# Nanobody mutations at the surface of a bacterial 2Fe-2S domain

This site on a bacterial 2Fe-2S iron-sulfur cluster binding domain-containing protein poses a mixed chemical problem. Its loops place greasy side chains among polar backbone groups, with glutamates nearby, and burying polar atoms is costly unless they find partners.

Target sequence: MLPPGSLHLERFRAPDRPGLPPSDGGFEVELRRTGTTLRVPPDRTLLDVVREAVPGVPSSCEQGVCGTCETKVLAGTPDHHDVLLTDEEREEGTTMMICVGRSRSARPTLDL

Starting nanobody (VHH) sequence: QVQLVESGGGLVQAGGSLRLSCAASGFTLSSYFINWFRRAPGKEREFVAAITPSDARLFYTDSVQGRFTISRDHAKNTVSLQMNSLRPEDTAVYYCAALRRIKGGLEHYWGQGTRVTVSA

In silico complex, binder last:
Amino acid sequence: MLPPGSLHLERFRAPDRPGLPPSDGGFEVELRRTGTTLRVPPDRTLLDVVREAVPGVPSSCEQGVCGTCETKVLAGTPDHHDVLLTDEEREEGTTMMICVGRSRSARPTLDL
Amino acid sequence: QVQLVESGGGLVQAGGSLRLSCAASGFTLSSYFINWFRRAPGKEREFVAAITPSDARLFYTDSVQGRFTISRDHAKNTVSLQMNSLRPEDTAVYYCAALRRIKGGLEHYWGQGTRVTVSA
Repeated sequence: MLPPGSLHLERFRAPDRPGLPPSDGGFEVELRRTGTTLRVPPDRTLLDVVREAVPGVPSSCEQGVCGTCETKVLAGTPDHHDVLLTDEEREEGTTMMICVGRSRSARPTLDL
Repeated sequence: QVQLVESGGGLVQAGGSLRLSCAASGFTLSSYFINWFRRAPGKEREFVAAITPSDARLFYTDSVQGRFTISRDHAKNTVSLQMNSLRPEDTAVYYCAALRRIKGGLEHYWGQGTRVTVSA
């Protein structure tokens, strides 16, 4: 989340709701290969919700430091909370650590 | 030639302590994420602890929090895992891994592992 005095252009993209924090922190996630869309409530991690549909999704640290949960993002704008990605990778938004990452857009798509 | 070599494993009674070491040759650990993983017999490899490049951010799996301490010695180019209050469920082969971002992903460079056995 950027402080109010450091606004940038991405926060106002209409499809992704940039610059608007989720009012309750929840979002939907589309799993492209599984063919389903799931609700990720604010009190559950993306990883835990995804595991309901894809039990074999890899994870280990669940803290954004080991990289085991790295997942390709096909659409949407991730809200990154890991320590592994570079700033450039975070800006590109084509991958994320689903154990700690959330979404700045209403319905990102994962390659799962 | 890049090498990671773990040492310090052995047999110890429950409640005891061991100090594992991960030494690198051919590269400098200070610029890498260093993880410790372990694999118990019949189980998948699991994360134990990590230390970030040059920063003192430390990470632990819940089951070892407060008992294990990861640290880095920049002068010796090593990372250590101090394991206190050991339990039989800590029995595993422990692996050190150096993590590097590459184009399109993350690579793990692994040591050969060091065996830790904790007897009741």

Every structure and effect on binding here comes from computation, not experiment. Numbering is sequential along each chain and follows no antibody scheme.

## Arginine 101 to leucine, leucine 106 to valine

Arginine 101 to leucine with leucine 106 to valine, compared with the starting binder, produces looser predicted binding. In CDR3, Arg101 forms salt bridges with target Glu70 and Glu89. Leu101 keeps contact with target Leu84 but cannot pair charges, a likely cost even though Val106 gains a backbone hydrogen bond to target Glu70.

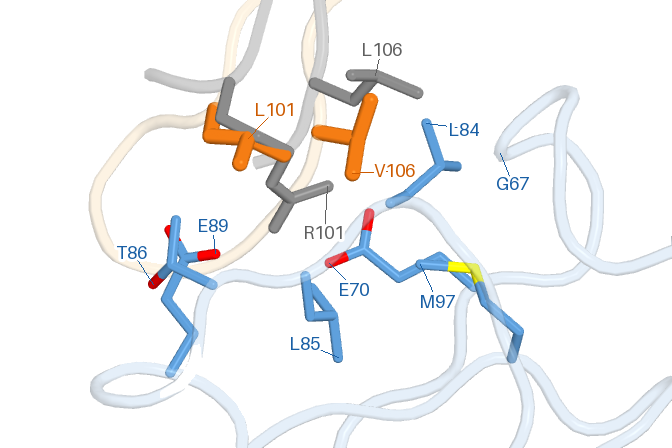
Arginine 101 to leucine and leucine 106 to valine, with old side chains gray, new ones orange, and target residues including Glu70, Leu84 and Glu89 blue. Each close-up shows one of several predicted models, with close polar atoms joined by dashes; some don't hold up in repeat predictions, and the text doesn't count them.

## Phenylalanine 59 to valine, leucine 99 to glycine

It would seem that phenylalanine 59 to valine with leucine 99 to glycine leaves predicted affinity far lower. Phe59 in CDR2 covers target Gln63, Val65 and Val83, while Leu99 in CDR3 meets target Cys66. The variant cannot be placed reliably, perhaps because so much nonpolar surface is removed.

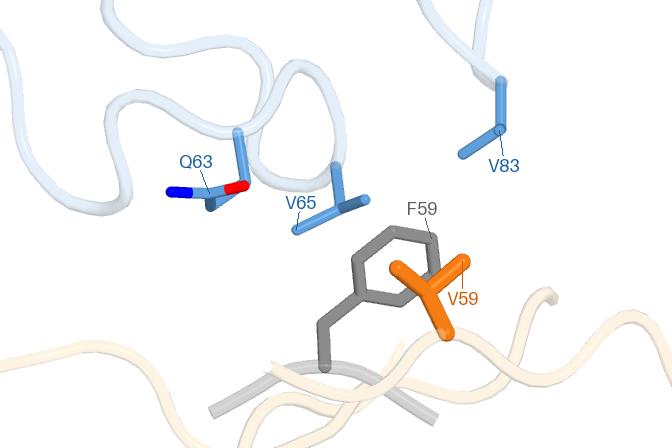
Phenylalanine 59 to valine beside target Gln63, Val65 and Val83.

## Phenylalanine 59 to tyrosine, arginine 101 to leucine

Here's what phenylalanine 59 to tyrosine with arginine 101 to leucine does: it sharply lowers predicted affinity. The pair adds a hydroxyl near the target's valines and removes the charge facing its glutamates. No dependable pose emerges to show which matters more.

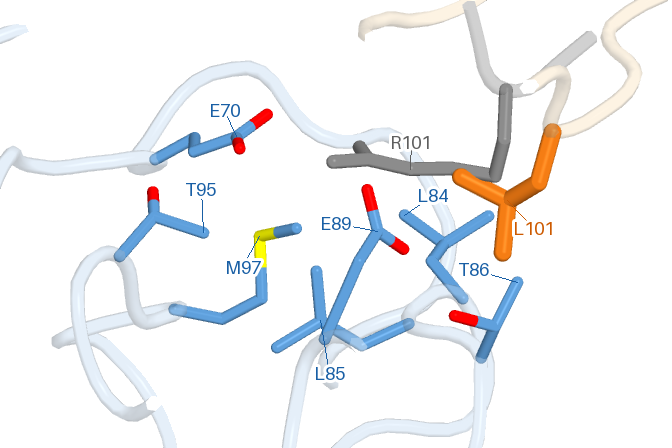
Arginine 101 to leucine, overlaid on the earlier pose, near target Glu70 and Glu89.

## Phenylalanine 59 to leucine

It seems that phenylalanine 59 to leucine is highly unfavorable to modelled binding. Leu59 reaches target Val65 but not Gln63 or Val83. Binder Phe47 also loses target Ser60, and binder Asn35 trades packing against target Cys66 for a hydrogen bond to the Val65 backbone. The aromatic ring may help seat the whole binder.

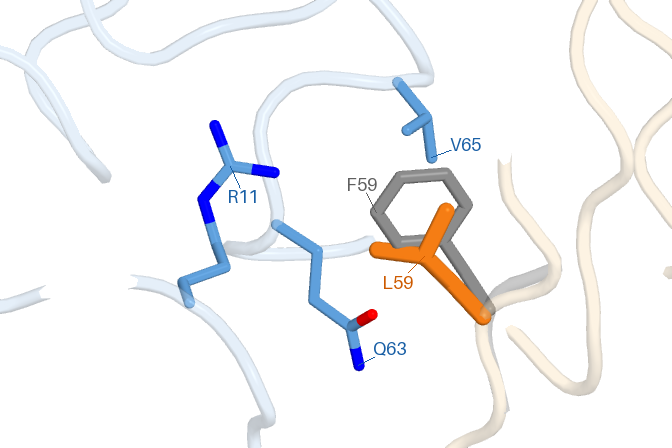
Phenylalanine 59 to leucine, with the old binder overlaid on the new pose, near target Arg11, Gln63 and Val65.

## Arginine 57 to glutamate, phenylalanine 59 to alanine

Taken together, arginine 57 to glutamate and phenylalanine 59 to alanine appear to disfavor computed binding. Glu57 only grazes target Val83, where Arg57 rests, and Ala59 retains just target Val65. The setback is milder than with Leu59, so side-chain size alone cannot explain it.

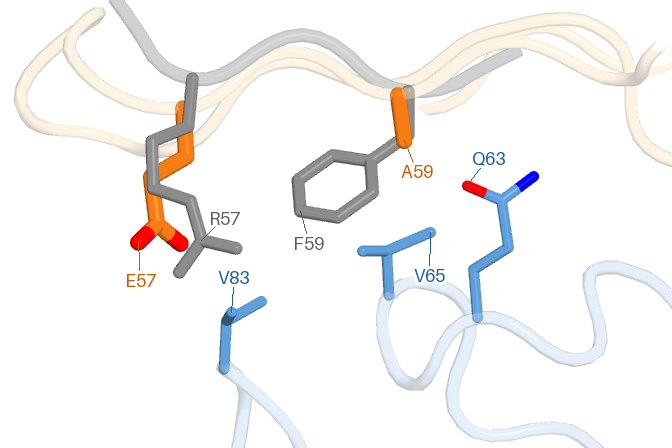
Arginine 57 to glutamate and phenylalanine 59 to alanine beside target Gln63, Val65 and Val83.

## Arginine 101 to tyrosine

Arginine 101 to tyrosine produces roughly equivalent predicted binding, so the starting binder remains the best design so far. Tyr101 replaces the salt bridges with a hydrogen bond to target Glu70 and lies against Leu84, Leu85 and Glu89. A long side chain with a polar tip can apparently substitute for the charge.

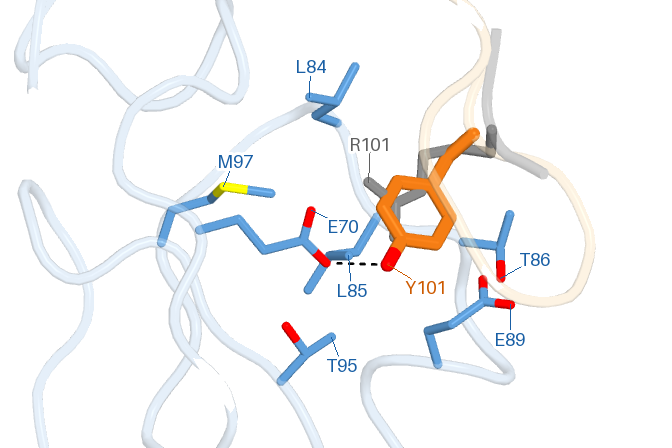
Arginine 101 to tyrosine among target Glu70, Leu84, Leu85 and Glu89.

## Lysine 103 to arginine

It would seem that lysine 103 to arginine leaves predicted affinity about where it was. Neither side chain at this CDR3 position engages the target consistently, and the mutation is not kept.

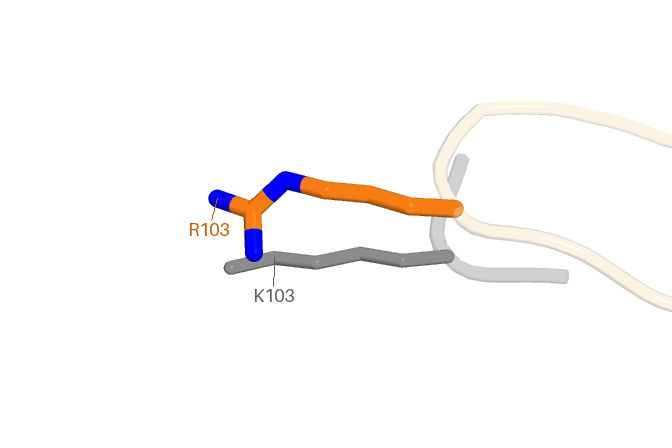
Lysine 103 to arginine, with no target residue close enough to draw.

## Alanine 50 to leucine, glycine 105 to isoleucine

Here's what alanine 50 to leucine with glycine 105 to isoleucine does: it greatly lowers expected affinity. Ala50 sits against target Val65, and Gly105 skims target Glu70. Added bulk may crowd the interface, but the variant yields no trustworthy pose to confirm this.

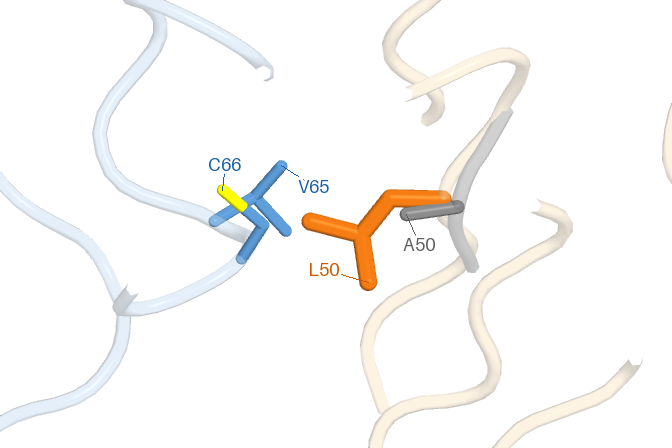
Alanine 50 to leucine, overlaid on the earlier pose, near target Val65 and Cys66.

## Alanine 56 to glycine, histidine 108 to serine

It seems that alanine 56 to glycine with histidine 108 to serine is favorable to predicted binding, and both are carried forward. Position 56 makes no lasting contact either way, and Ser108 gives up the hydrogen bond from His108 to the target's Cys66 backbone. However, binder Arg101 gains packing with target Thr86, and binder Leu106 with target Leu84, suggesting that CDR3 settles differently.

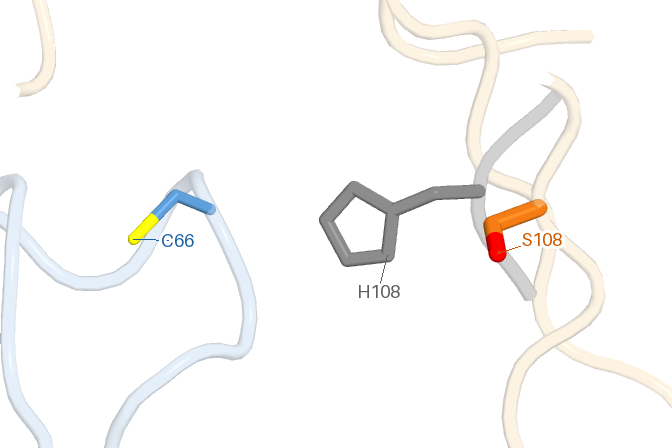
Histidine 108 to serine beside target Cys66.

## Leucine 99 to histidine

Taken on its own, leucine 99 to histidine appears to strongly disfavor modelled binding. Leu99 rests on target Cys66, which His99 hardly reaches, and binder Arg101 loses target Thr86. In this setting, histidine seems to surrender packing without gaining a polar partner.

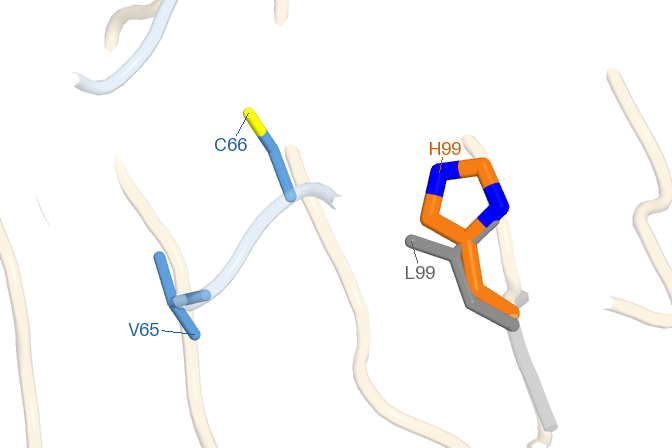
Leucine 99 to histidine beside target Val65 and Cys66.

## Arginine 101 to asparagine

Arginine 101 to asparagine, compared with the best design so far, produces much looser predicted binding and no reliable pose. Arg101 stretches along target Leu84, Leu85 and Thr86 while pairing with Glu70 and Glu89. Asparagine is polar but probably too short to do either job.

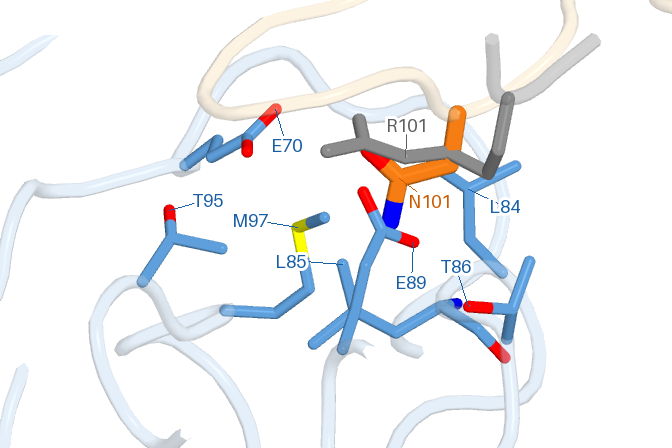
Arginine 101 to asparagine, overlaid on the earlier pose, near target Glu70, Leu84 and Glu89.

## Threonine 52 to arginine, arginine 57 to methionine

It would seem that threonine 52 to arginine with arginine 57 to methionine leaves computed affinity far lower. Thr52 brushes target Val65 and Val83, and Arg57 leans on the latter. A bulky charge at position 52 may suit these valines poorly, though the variant's placement is uncertain.

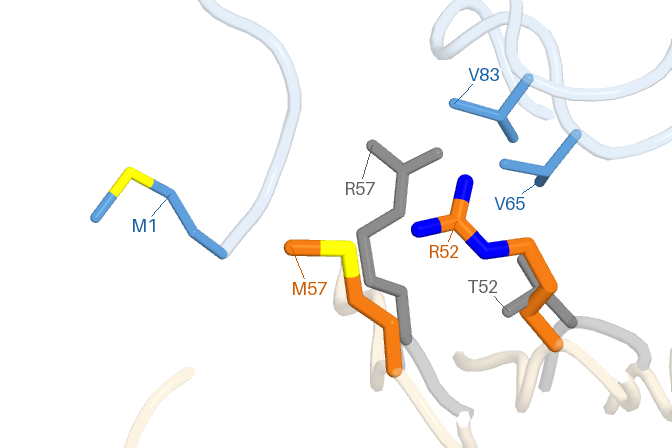
Threonine 52 to arginine and arginine 57 to methionine near target Met1, Val65 and Val83.

## Phenylalanine 33 to leucine, arginine 57 to glycine

Here's what phenylalanine 33 to leucine with arginine 57 to glycine does: it lowers predicted affinity steeply. Phe33 in CDR1 covers target Val83 and Leu84, whereas Leu33 meets target Val65 instead. Gly57 also lets go of target Val83, so uncovering this hydrophobic patch is a plausible cause.

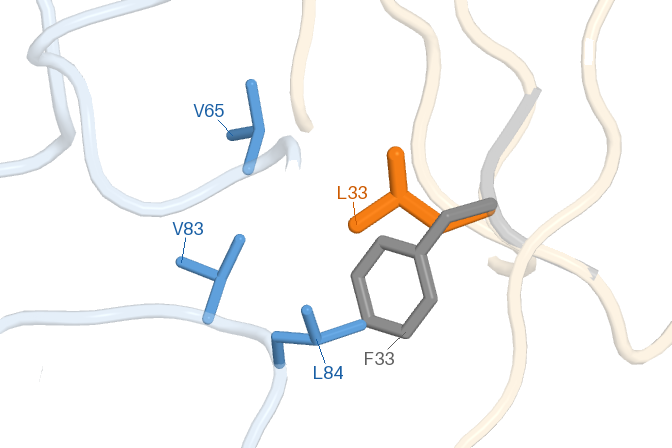
Phenylalanine 33 to leucine, with the old binder overlaid on the new pose, near target Val65, Val83 and Leu84.

## Glycine 105 to lysine

It seems that glycine 105 to lysine, placed in the best design so far, is favorable to predicted binding, and it is kept. Gly105 has no stable contact, and Lys105 only just reaches target Glu89. Attraction to the acidic patch could contribute, but so faint a contact explains little.

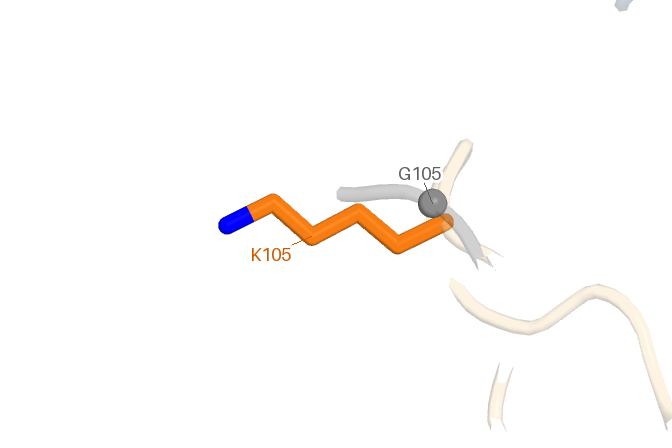
Glycine 105 to lysine, with no target residue close enough to draw.

## Leucine 99 to histidine, serine 108 to tyrosine

Taken together, leucine 99 to histidine and serine 108 to tyrosine appear to favor computed binding, and both are carried forward. His99 keeps leucine's contact with target Cys66 and adds a hydrogen bond to the Val65 backbone. Tyr108, unlike serine, hydrogen-bonds to the target's Cys66 backbone. Binder Phe33 and Leu106 gain packing, while Asn35 and Arg101 lose some.

Since His99 fares badly alone, its value seems to depend on its surroundings, which now include both Tyr108 and Lys105.

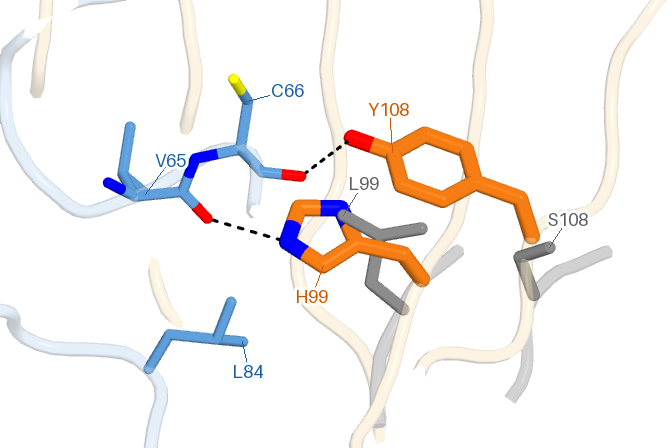
Leucine 99 to histidine and serine 108 to tyrosine beside target Val65, Cys66 and Leu84.

## Phenylalanine 33 to glutamine, histidine 99 to arginine

Phenylalanine 33 to glutamine with histidine 99 to arginine produces much looser predicted binding. Gln33 takes over the hydrogen bond to the target's Val65 backbone, and Arg99 forms a salt bridge with target Glu70. Lost packing probably outweighs these bonds: position 33 no longer covers target Val65 and Val83, and binder Ala50, Phe59 and Arg101 also shed contacts.

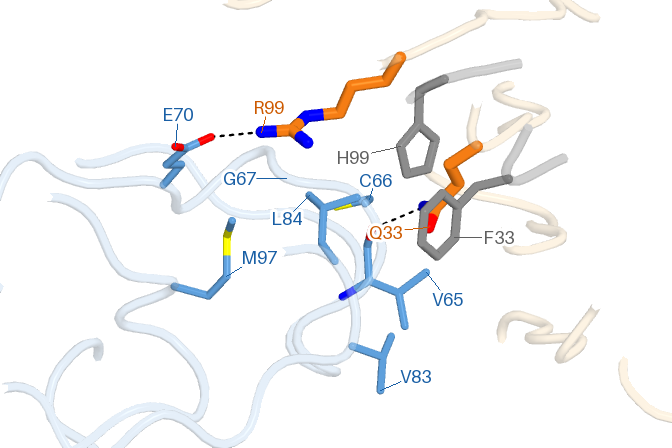
Phenylalanine 33 to glutamine and histidine 99 to arginine near target Val65, Glu70, Val83 and Leu84.

## Serine 54 to arginine

It would seem that serine 54 to arginine leaves expected affinity essentially unchanged. This CDR2 position has no persistent target contact with either residue, and serine stays.

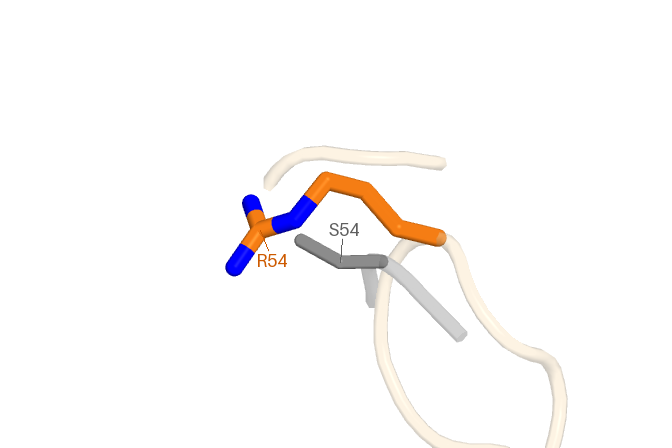
Serine 54 to arginine, with no target residue close enough to draw.

## Histidine 99 to tyrosine, glutamate 107 to valine

Here's what histidine 99 to tyrosine with glutamate 107 to valine does: it greatly lowers predicted affinity. Tyr99 preserves histidine's contacts with target Val65 and Cys66 and adds Leu84, while binder position 107 has no regular partner before or after. The contacts do not explain this result.

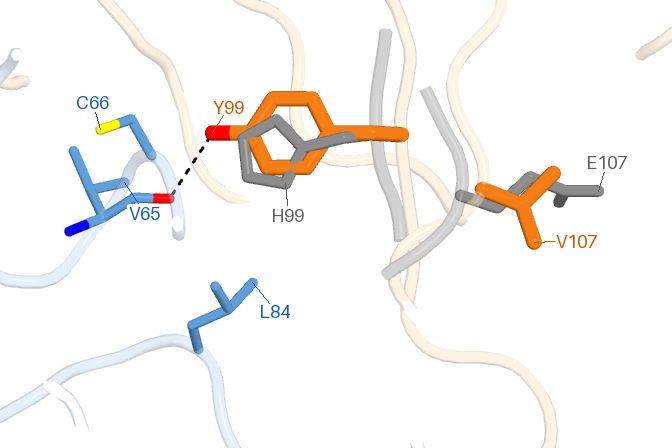
Histidine 99 to tyrosine and glutamate 107 to valine near target Val65, Cys66 and Leu84.

## What this target wants from a binder

The best design overall combines alanine 56 to glycine, leucine 99 to histidine, glycine 105 to lysine and histidine 108 to tyrosine. It is predicted to bind far better than the start, with a confidently modelled interface.

Final sequence: QVQLVESGGGLVQAGGSLRLSCAASGFTLSSYFINWFRRAPGKEREFVAAITPSDGRLFYTDSVQGRFTISRDHAKNTVSLQMNSLRPEDTAVYYCAAHRRIKGKLEYYWGQGTRVTVSA

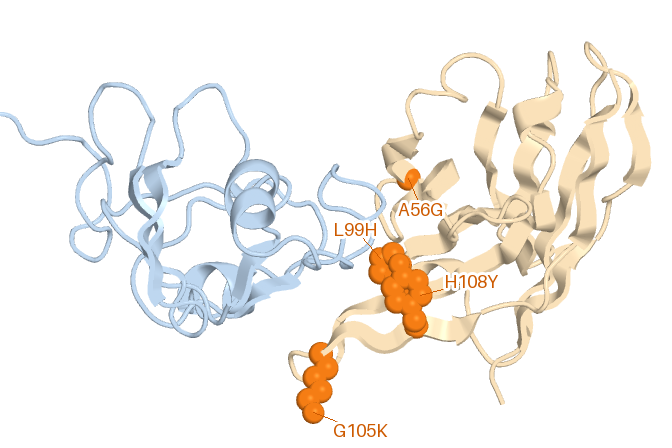
The final complex, with the target pale blue, the binder pale orange and side chains that differ from the start as orange spheres.

The predictions favor phenylalanines at binder positions 33 and 59 over the target's Val65, Val83 and Leu84 patch, with a small Ala50 alongside. Framework residues Phe47 and Tyr60, never varied, supply backbone hydrogen bonds to target Ser60 and Gln63.

In CDR3, they favor His99 and Tyr108 together against the target's Val65 and Cys66 backbone, with binder Leu106 resting on target Gly67 and Leu84. Facing the target's glutamates, they prefer lysine at 105 and a long, polar-tipped residue at 101, either arginine or tyrosine.

They argue against shrinking position 59, placing a short side chain at 101, or introducing His99 alone. Replacing Phe33 or enlarging positions 50 and 52 also looks risky, although that evidence comes only from paired mutations.